Engineer: Let's begin with the surface that the binder covers. The target is a DUF386 domain-containing protein from Macrococcus canis, and the binder is a helical minibinder of 94 residues. These are the two starting chains.

Target sequence: MLLMEYKNSKLQSDINNPVINKIIDYINEKSLDNVGQGIHTINDNFYYNVIEMNTTIAENREWESHKEFYDVHLILEGSERIQFNYLSNMNLEEYDAKNDWQKMNGNFKFDFILEEGDLLLLEPNDAHKTGIIINAPAPIRKVVFKVHI

Starting binder sequence: NNLTPDELVENFFEENGFGAYLEALKAMDTVEEQVAYIERYFRALRKLFKRRYPTEEADRAFIRLFREATARFIREEIGNPELLRRLEEFMAEQ

Modelled complex:
Amino acid sequence: MLLMEYKNSKLQSDINNPVINKIIDYINEKSLDNVGQGIHTINDNFYYNVIEMNTTIAENREWESHKEFYDVHLILEGSERIQFNYLSNMNLEEYDAKNDWQKMNGNFKFDFILEEGDLLLLEPNDAHKTGIIINAPAPIRKVVFKVHI
Amino acid sequence: NNLTPDELVENFFEENGFGAYLEALKAMDTVEEQVAYIERYFRALRKLFKRRYPTEEADRAFIRLFREATARFIREEIGNPELLRRLEEFMAEQ
């Protein structure tokens, strides 16, 4: 897992991650300000989903991880709480290979706030629960980029 | 059959958990916290709604129904005249 400031060029040069660089190059070439909700396919190995939702309590959200794609999360409007744990600490359910979706249950190791200007890279061993309230329910608009491993 | 502007707003409130917003508002400790939450929630939700339904008629219905539903809840479930006055001041600017 990697959490970074999206617009901090000094941190970008220090990290120099190819997946993150692909996302930043895409965003700089194309604005996401007016992109509609839903899936936007770039090619078989690279797509993103624009999600508009209301944050809710953790009990209403699902734990997940992915085996075939990196997730890169970016907030366009609002903020959300994300709960994290190592995949090895979770009780795994059956993997949905069709949707690249590993469902599970367990407790979080820590949580954090994702907001505008933050970029979050999640790898296959990063169990995560997203869309959680900070203090109260709030509308958010976010992007989840998928980059094939 | 096309939905009326009011029906679009009502469906959008349901999709976005408008009831949870109202209950969270009731649970807050101070009028200042409540006002700040109303303002942030209204602006965020309106922006999403306008992106989906970009007509003036839909926006006017949104503003009116948001005001009416929030004001009714404040009167009936919270019972705070200062909060109601602050809501009406904010909404008059919209």

What does that surface offer, and how does the starting design use it?

Analyst: The target's patch combines strands (Glu52, Met53, Asn54, Glu77, Pro139, Ile140, Arg141) with loops (Asp33 to Val35, Gln37, Ala136 to Ala138). Greasy prolines and alanines therefore lie close to charged residues. The binder's helix 3 does most of the work. Its Tyr37, Tyr41, Ala44, Leu45 and Leu48 pack along the proline-rich stretch, while its Lys47 and Arg51 pair with the target's Glu77. Helix 2 adds Ala20 against Pro137, and helix 1 adds a backbone hydrogen bond from Asn16 to Asn54. All of this, structures and outcomes alike, is computed; none of it has been measured in a laboratory.

Engineer: The first candidate carries Gly17Glu/Arg51Leu, one replacement in a loop after helix 1 and one in helix 3. How does it fare?

Analyst: Predicted binding is much stronger, so both replacements carry forward in the best design so far. Arg51 had a salt bridge with the target's Glu77 but also sat near Arg141, which has the same charge. Leu51 gives up the salt bridge and packs on the target's Asn34 and Arg141 instead. Glu17 makes no steady contact. Relief from the like charge may help, but the replacements came together, so neither can claim the gain.

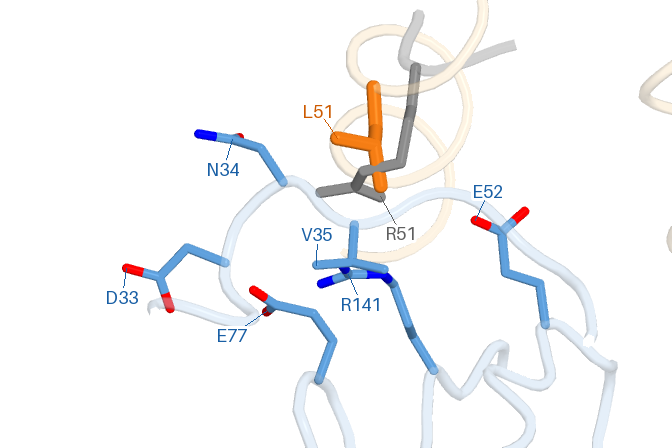
Close-up of Arg51Leu, with the old side chain in gray, the new one in orange and target residues including Asn34, Glu77 and Arg141 in blue. Each close-up shows one of several predicted models, with close polar atoms joined by dashes; some don't hold up in repeat predictions, and the text doesn't count them.

Engineer: Next is Leu51Arg/Ala58Leu, which puts arginine back in helix 3 and enlarges a residue in helix 4.

Analyst: This candidate scores far below the best design so far, which stays in place. Arg51 recovers its salt bridge with the target's Glu77 and adds a side-chain hydrogen bond to the backbone of Asp33. It is also back beside Arg141, and the binder's Lys47 loses its own salt bridge with Glu77. Two positive side chains may be competing for one glutamate. Residue 58 has no steady contact before or after, and this pair can't show which replacement does the harm.

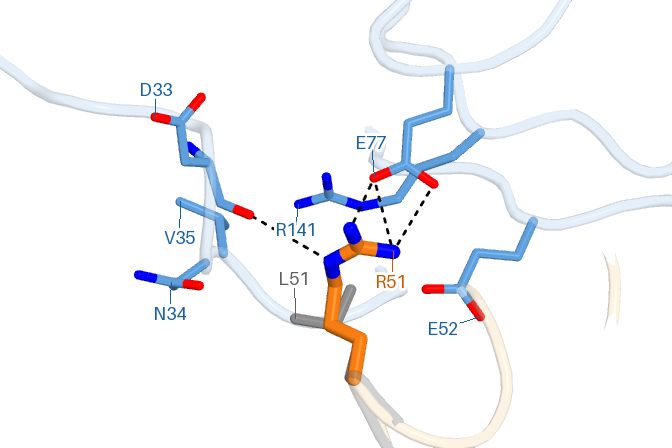
Close-up of Leu51Arg, with the target's Asp33, Glu77 and Arg141 among the residues drawn.

Engineer: What about Tyr53Asn alone, in the loop after helix 3?

Analyst: It is a poorer predicted binder, by a plain margin, and is not kept. Neither Tyr53 nor Asn53 has a steady contact with the target, so the interface doesn't explain the loss.

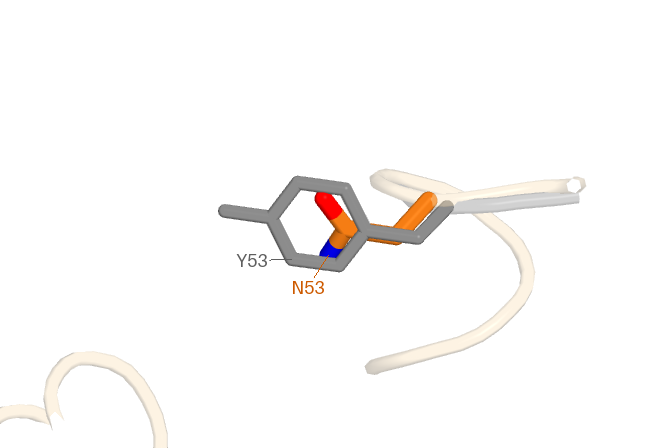
Close-up of Tyr53Asn, where no target residue is close enough to be drawn.

Engineer: And Ala58Leu without any partner?

Analyst: Predicted affinity decreases sharply, and Ala58 stays. This replacement is enough by itself for a large loss, so the earlier pair's result need not come from Arg51. Leu58 doesn't touch the target, and the binder's Leu48 even gains packing on Glu52. The contacts leave the result unexplained.

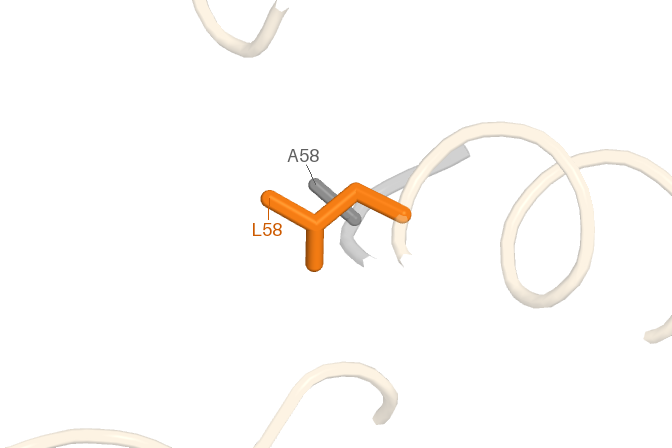
Close-up of Ala58Leu, where no target residue is close enough to be drawn.

Engineer: Now Tyr41Lys, in the middle of helix 3.

Analyst: This is predicted to impair binding severely, so Tyr41 remains. In the best design so far, it hydrogen-bonds to the target's Asn54 and packs on Pro137, Ala138 and Pro139. The model of the lysine variant is too uncertain for its contacts to be read. A plausible reason is that a charged, non-aromatic side chain is a poor substitute against those prolines.

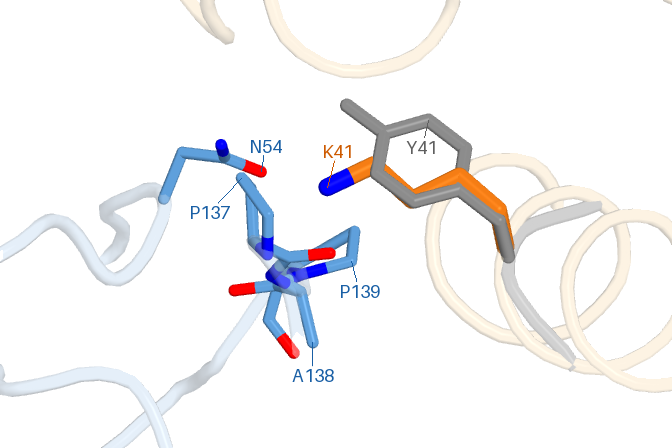
Close-up of Tyr41Lys, with the variant laid onto the earlier design's pose beside the target's Asn54, Pro137, Ala138 and Pro139.

Engineer: The next candidate is Leu51Arg/Tyr53Asn, two positions seen before in a new pairing.

Analyst: Predicted binding is weaker, though not drastically so, and neither replacement is adopted. Arg51 again pairs with the target's Glu77 while sitting close to Arg141, and the binder's Leu48 picks up packing on Glu52. Tyr53Asn already costs something when alone, so the share due to Arg51 stays unclear.

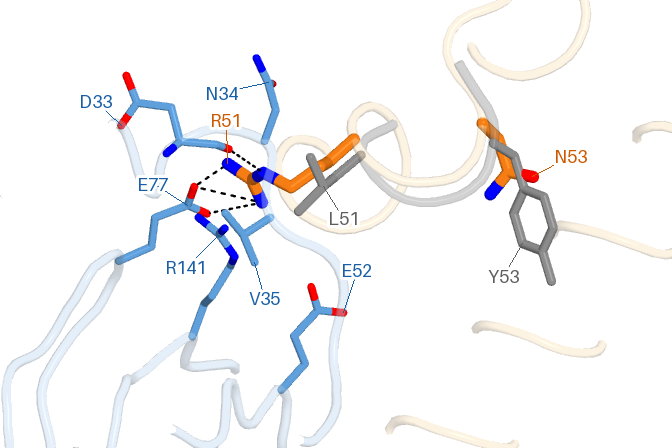
Close-up of Leu51Arg/Tyr53Asn, with the target's Glu52, Glu77 and Arg141 among the residues drawn.

Engineer: Let's move to helix 1, with Asn16Phe alone.

Analyst: This one scores far above the best design so far and replaces it, so Phe16 carries forward with Glu17 and Leu51. Asn16 made only slight contact with the target's Met53 and Asn54. Phe16 packs on Glu52, Met53, Asn54 and Pro139, and its backbone hydrogen-bonds to Asn54. The likely reason is size: a large aromatic ring covers surface that the small polar side chain left open. As a lone replacement, it owns the predicted gain.

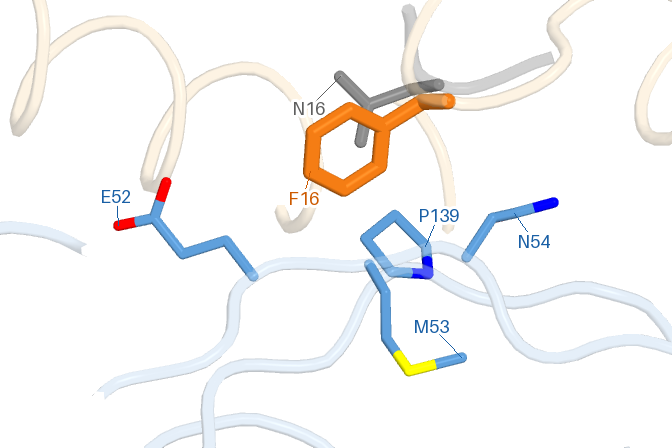
Close-up of Asn16Phe, with the target's Glu52, Met53, Asn54 and Pro139.

Engineer: With that as the reference, how does Tyr41Met do?

Analyst: Much worse: predicted affinity drops by a large margin, and tyrosine is retained. Met41 still packs on the target's Ala138 and Pro139, but the hydrogen bond to Asn54 is gone, along with the packing on Asn54 and Pro137. Nearby, the binder's Leu48 loses Glu77 and its Leu51 loses Asn34. Methionine is greasy enough for the prolines but can't replace tyrosine's hydrogen bond, which may be what matters.

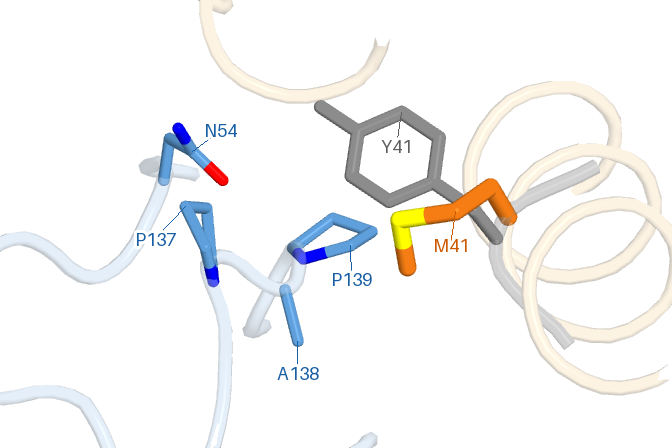
Close-up of Tyr41Met, with the target's Asn54, Pro137, Ala138 and Pro139.

Engineer: Then Glu15Leu/Phe16Asn, neighbors in helix 1.

Analyst: The pair is a far poorer predicted binder, and both original residues stay. Asn16 falls back to slight contact with the target's Asn54, losing the packing on Glu52, Met53 and Pro139. Glu15 only grazed Gln37 and Glu52, and Leu15 has no steady contact. Returning residue 16 to asparagine undoes a replacement that gave a large gain alone, so a large loss is expected from that half. Whether Leu15 adds to it is open.

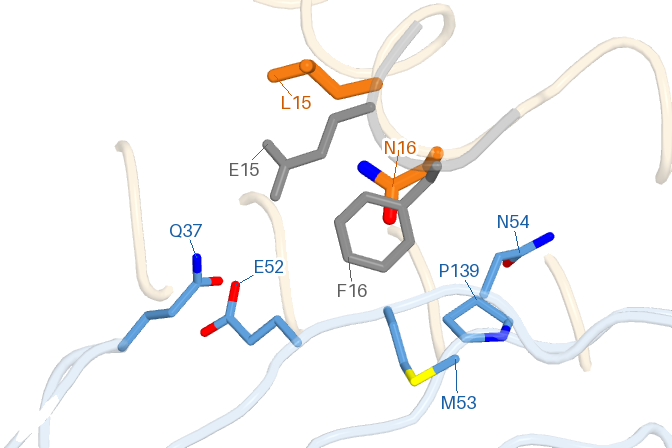
Close-up of Glu15Leu/Phe16Asn, with the target's Gln37, Glu52, Met53, Asn54 and Pro139.

Engineer: The next candidate has Tyr37Val/Leu51Phe, both in helix 3.

Analyst: Predicted binding is much weaker, so the best design so far doesn't change. Tyr37 packs on the target's Ala136, and its side chain hydrogen-bonds to the backbone of Pro137. Val37 can't make that bond and hardly reaches Ala136. Phe51, by contrast, gains packing on Val35 and Gly36 while keeping Asn34 and Arg141. The lost hydrogen bond is the likelier cause, but the pair doesn't prove it.

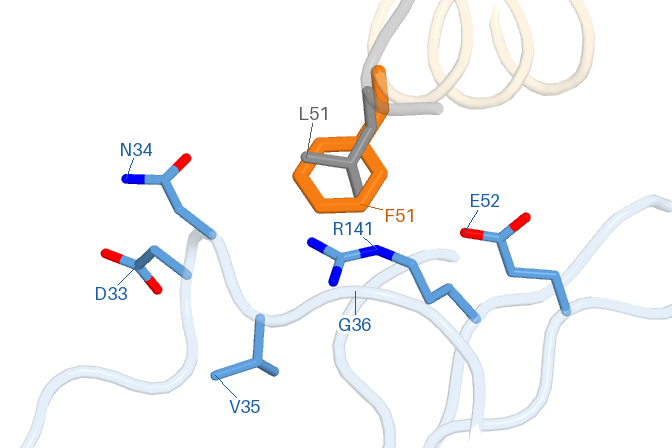
Close-up of Leu51Phe, with the target's Asn34, Val35, Gly36 and Arg141 among the residues drawn.

Engineer: How about Ala24Lys/Leu51His, in helices 2 and 3?

Analyst: It falls far below the best design so far and is set aside. Ala24 packs on the target's Pro137, whereas Lys24 only brushes Glu59 and Asn60, and His51 has no steady contact. The whole binder is also modelled in a different pose. A long charged side chain may not fit where a small alanine meets a proline, but neither replacement can be blamed separately.

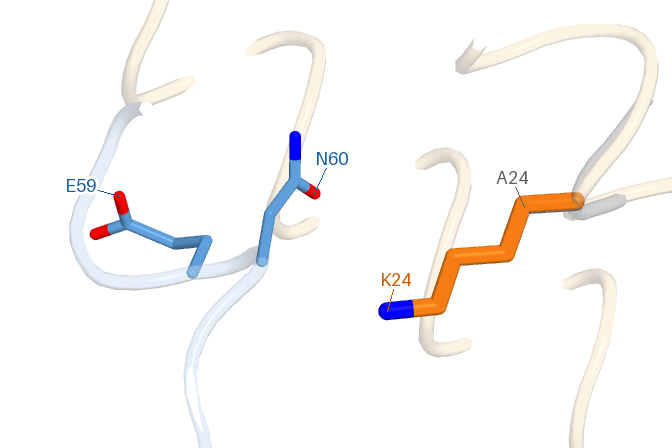
Close-up of Ala24Lys, with the old binder laid onto the new pose, near the target's Glu59 and Asn60.

Engineer: Here is a single replacement in helix 3, Leu45Phe.

Analyst: Predicted affinity is essentially unchanged, so the best design so far keeps Leu45. Both side chains pack on the target's Pro139. Leucine and phenylalanine are both greasy, which probably makes them interchangeable here.

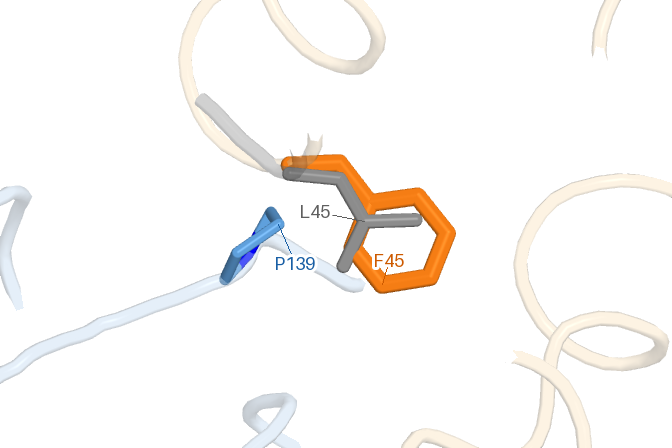
Close-up of Leu45Phe, with the target's Pro139.

Engineer: Next, Phe16Glu/Arg52Asn, one in helix 1 and one in helix 3.

Analyst: The pair is predicted to impair binding badly, and it isn't carried forward. Phe16 loses its place against the target's Glu52, Met53, Asn54 and Pro139, and Arg52 gives up a salt bridge with Glu52. The variant's modelled pose is too unsure to show new contacts. Glutamate near the target's Glu52 would bring like charges together, a reasonable suspicion, though the loss of Arg52 is mixed in.

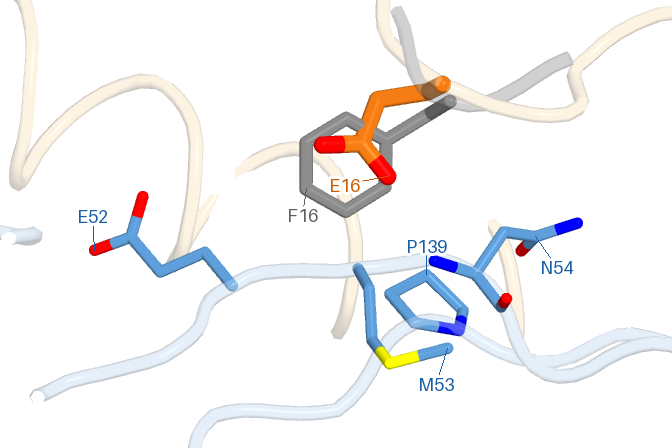
Close-up of Phe16Glu, with the variant laid onto the earlier design's pose beside the target's Glu52, Met53, Asn54 and Pro139.

Engineer: Now Ala44Val/Leu45Trp, which adds bulk at two adjacent positions of helix 3.

Analyst: Predicted binding is far weaker, and Ala44 and Leu45 remain. Locally, little seems wrong: Val44 packs on the target's Glu77 and Pro139, and Trp45 keeps Pro139. Elsewhere, Lys47 gains a hydrogen bond to the backbone of Asp33 and Leu48 touches Glu52. But the binder's Tyr41 loses its hydrogen bond to Asn54 and its packing on Pro137, which Ala24 also loses. The extra bulk may shift the binder away from these contacts; which residue does so is unresolved.

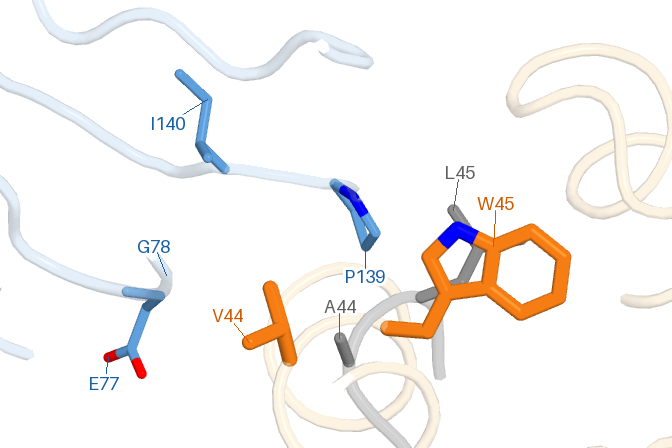
Close-up of Ala44Val/Leu45Trp, with the target's Glu77, Gly78, Pro139 and Ile140.

Engineer: And Leu48Val/Leu51Tyr, one turn apart on the same helix?

Analyst: Again a far poorer predicted binder, and both leucines stay. Val48 packs on the target's Glu52 but no longer on Glu77 or Arg141. Tyr51 hydrogen-bonds to the backbone of Asn34 and Val35, yet keeps packing only on Asn34. The shorter valine and the lost cover over Arg141 may outweigh the new hydrogen bonds, though the two effects can't be separated.

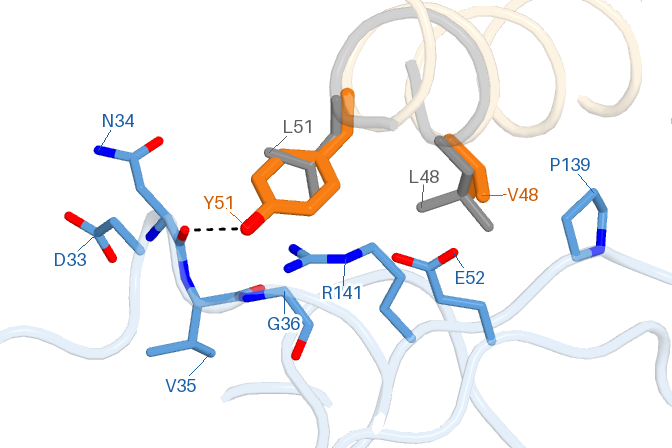
Close-up of Leu48Val/Leu51Tyr, with the target's Asn34, Val35, Glu52 and Arg141 among the residues drawn.

Engineer: What if residue 48 grows instead, in Glu15Val/Leu48Phe?

Analyst: That scores far lower too, and neither replacement is kept. Phe48 touches more of the target than Leu48 did: Glu52, Glu77, Pro139, Ile140 and Arg141. Arg52 also gains a hydrogen bond to Gln37. In exchange, the binder's Tyr41 loses Pro137, Lys47 loses its packing on Glu77, and Leu51 loses Asn34. The larger ring may crowd its neighbors, but Val15 changes as well, so the cause remains shared.

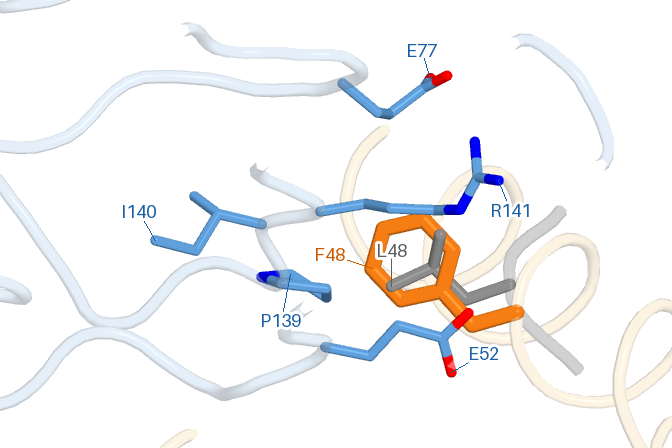
Close-up of Leu48Phe, with the target's Glu52, Glu77, Pro139, Ile140 and Arg141.

Engineer: The next candidate is Met28Ser/Lys47Tyr, in a loop and in helix 3.

Analyst: Predicted affinity decreases greatly, so the best design so far stands. Lys47 both packs on the target's Glu77 and forms a salt bridge with it; Tyr47 keeps only the packing. Met28 grazed Ala136, and Ser28 has no steady contact. Leu48 and Leu51 also lose contacts, with Glu77 and Asn34 respectively. The missing positive charge opposite Glu77 is a sensible explanation, but not an isolated one.

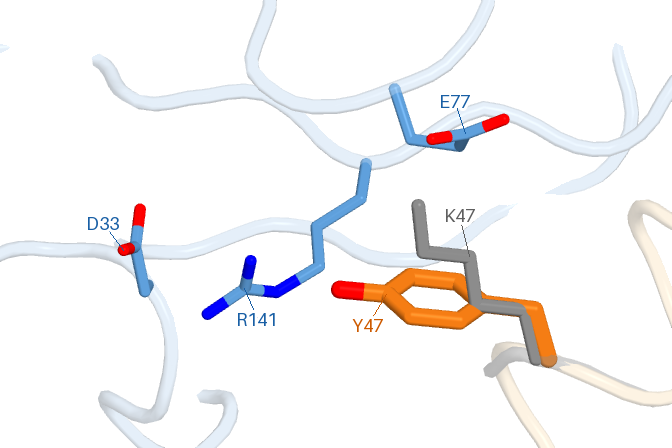
Close-up of Lys47Tyr, with the target's Asp33, Glu77 and Arg141.

Engineer: Which design comes out on top overall?

Analyst: The one carrying Asn16Phe, Gly17Glu and Arg51Leu. It is a far better predicted binder than the starting design, and its modelled interface is confident.

Final binder sequence: NNLTPDELVENFFEEFEFGAYLEALKAMDTVEEQVAYIERYFRALRKLFKLRYPTEEADRAFIRLFREATARFIREEIGNPELLRRLEEFMAEQ

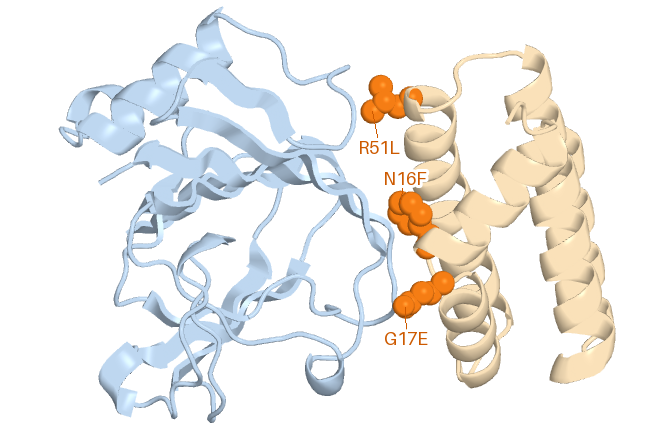
The whole final complex, with the target in pale blue, the binder in pale orange and the side chains that differ from the start as orange spheres.

Engineer: So what does this target want from a binder?

Analyst: The clearest lessons come from single replacements. At position 16, the predictions favor a large aromatic side chain against the target's Glu52, Met53, Asn54 and Pro139; asparagine covers too little. At 41 they favor tyrosine, which joins packing on the prolines to a hydrogen bond with Asn54; lysine and methionine both fall far short. At 45, leucine and phenylalanine serve equally well against Pro139.

Other preferences rest on paired replacements and deserve more caution. They are Tyr37 for Ala136 and the backbone of Pro137, small alanines at 24 and 44, Lys47 opposite Glu77, Leu48 rather than something shorter or bulkier, and Arg52 opposite Glu52. Leu51 belongs to the best design, but its benefit over arginine was never separated from other changes.

As for what to avoid, the predictions disfavor losing the hydrogen bonds of Tyr41, and probably those of Tyr37. They also warn against counting contacts as gains by themselves, since some candidates add them and still score far lower. Finally, Tyr53 and Ala58 are best left alone: replacing either one weakens predicted binding, although neither touches the target.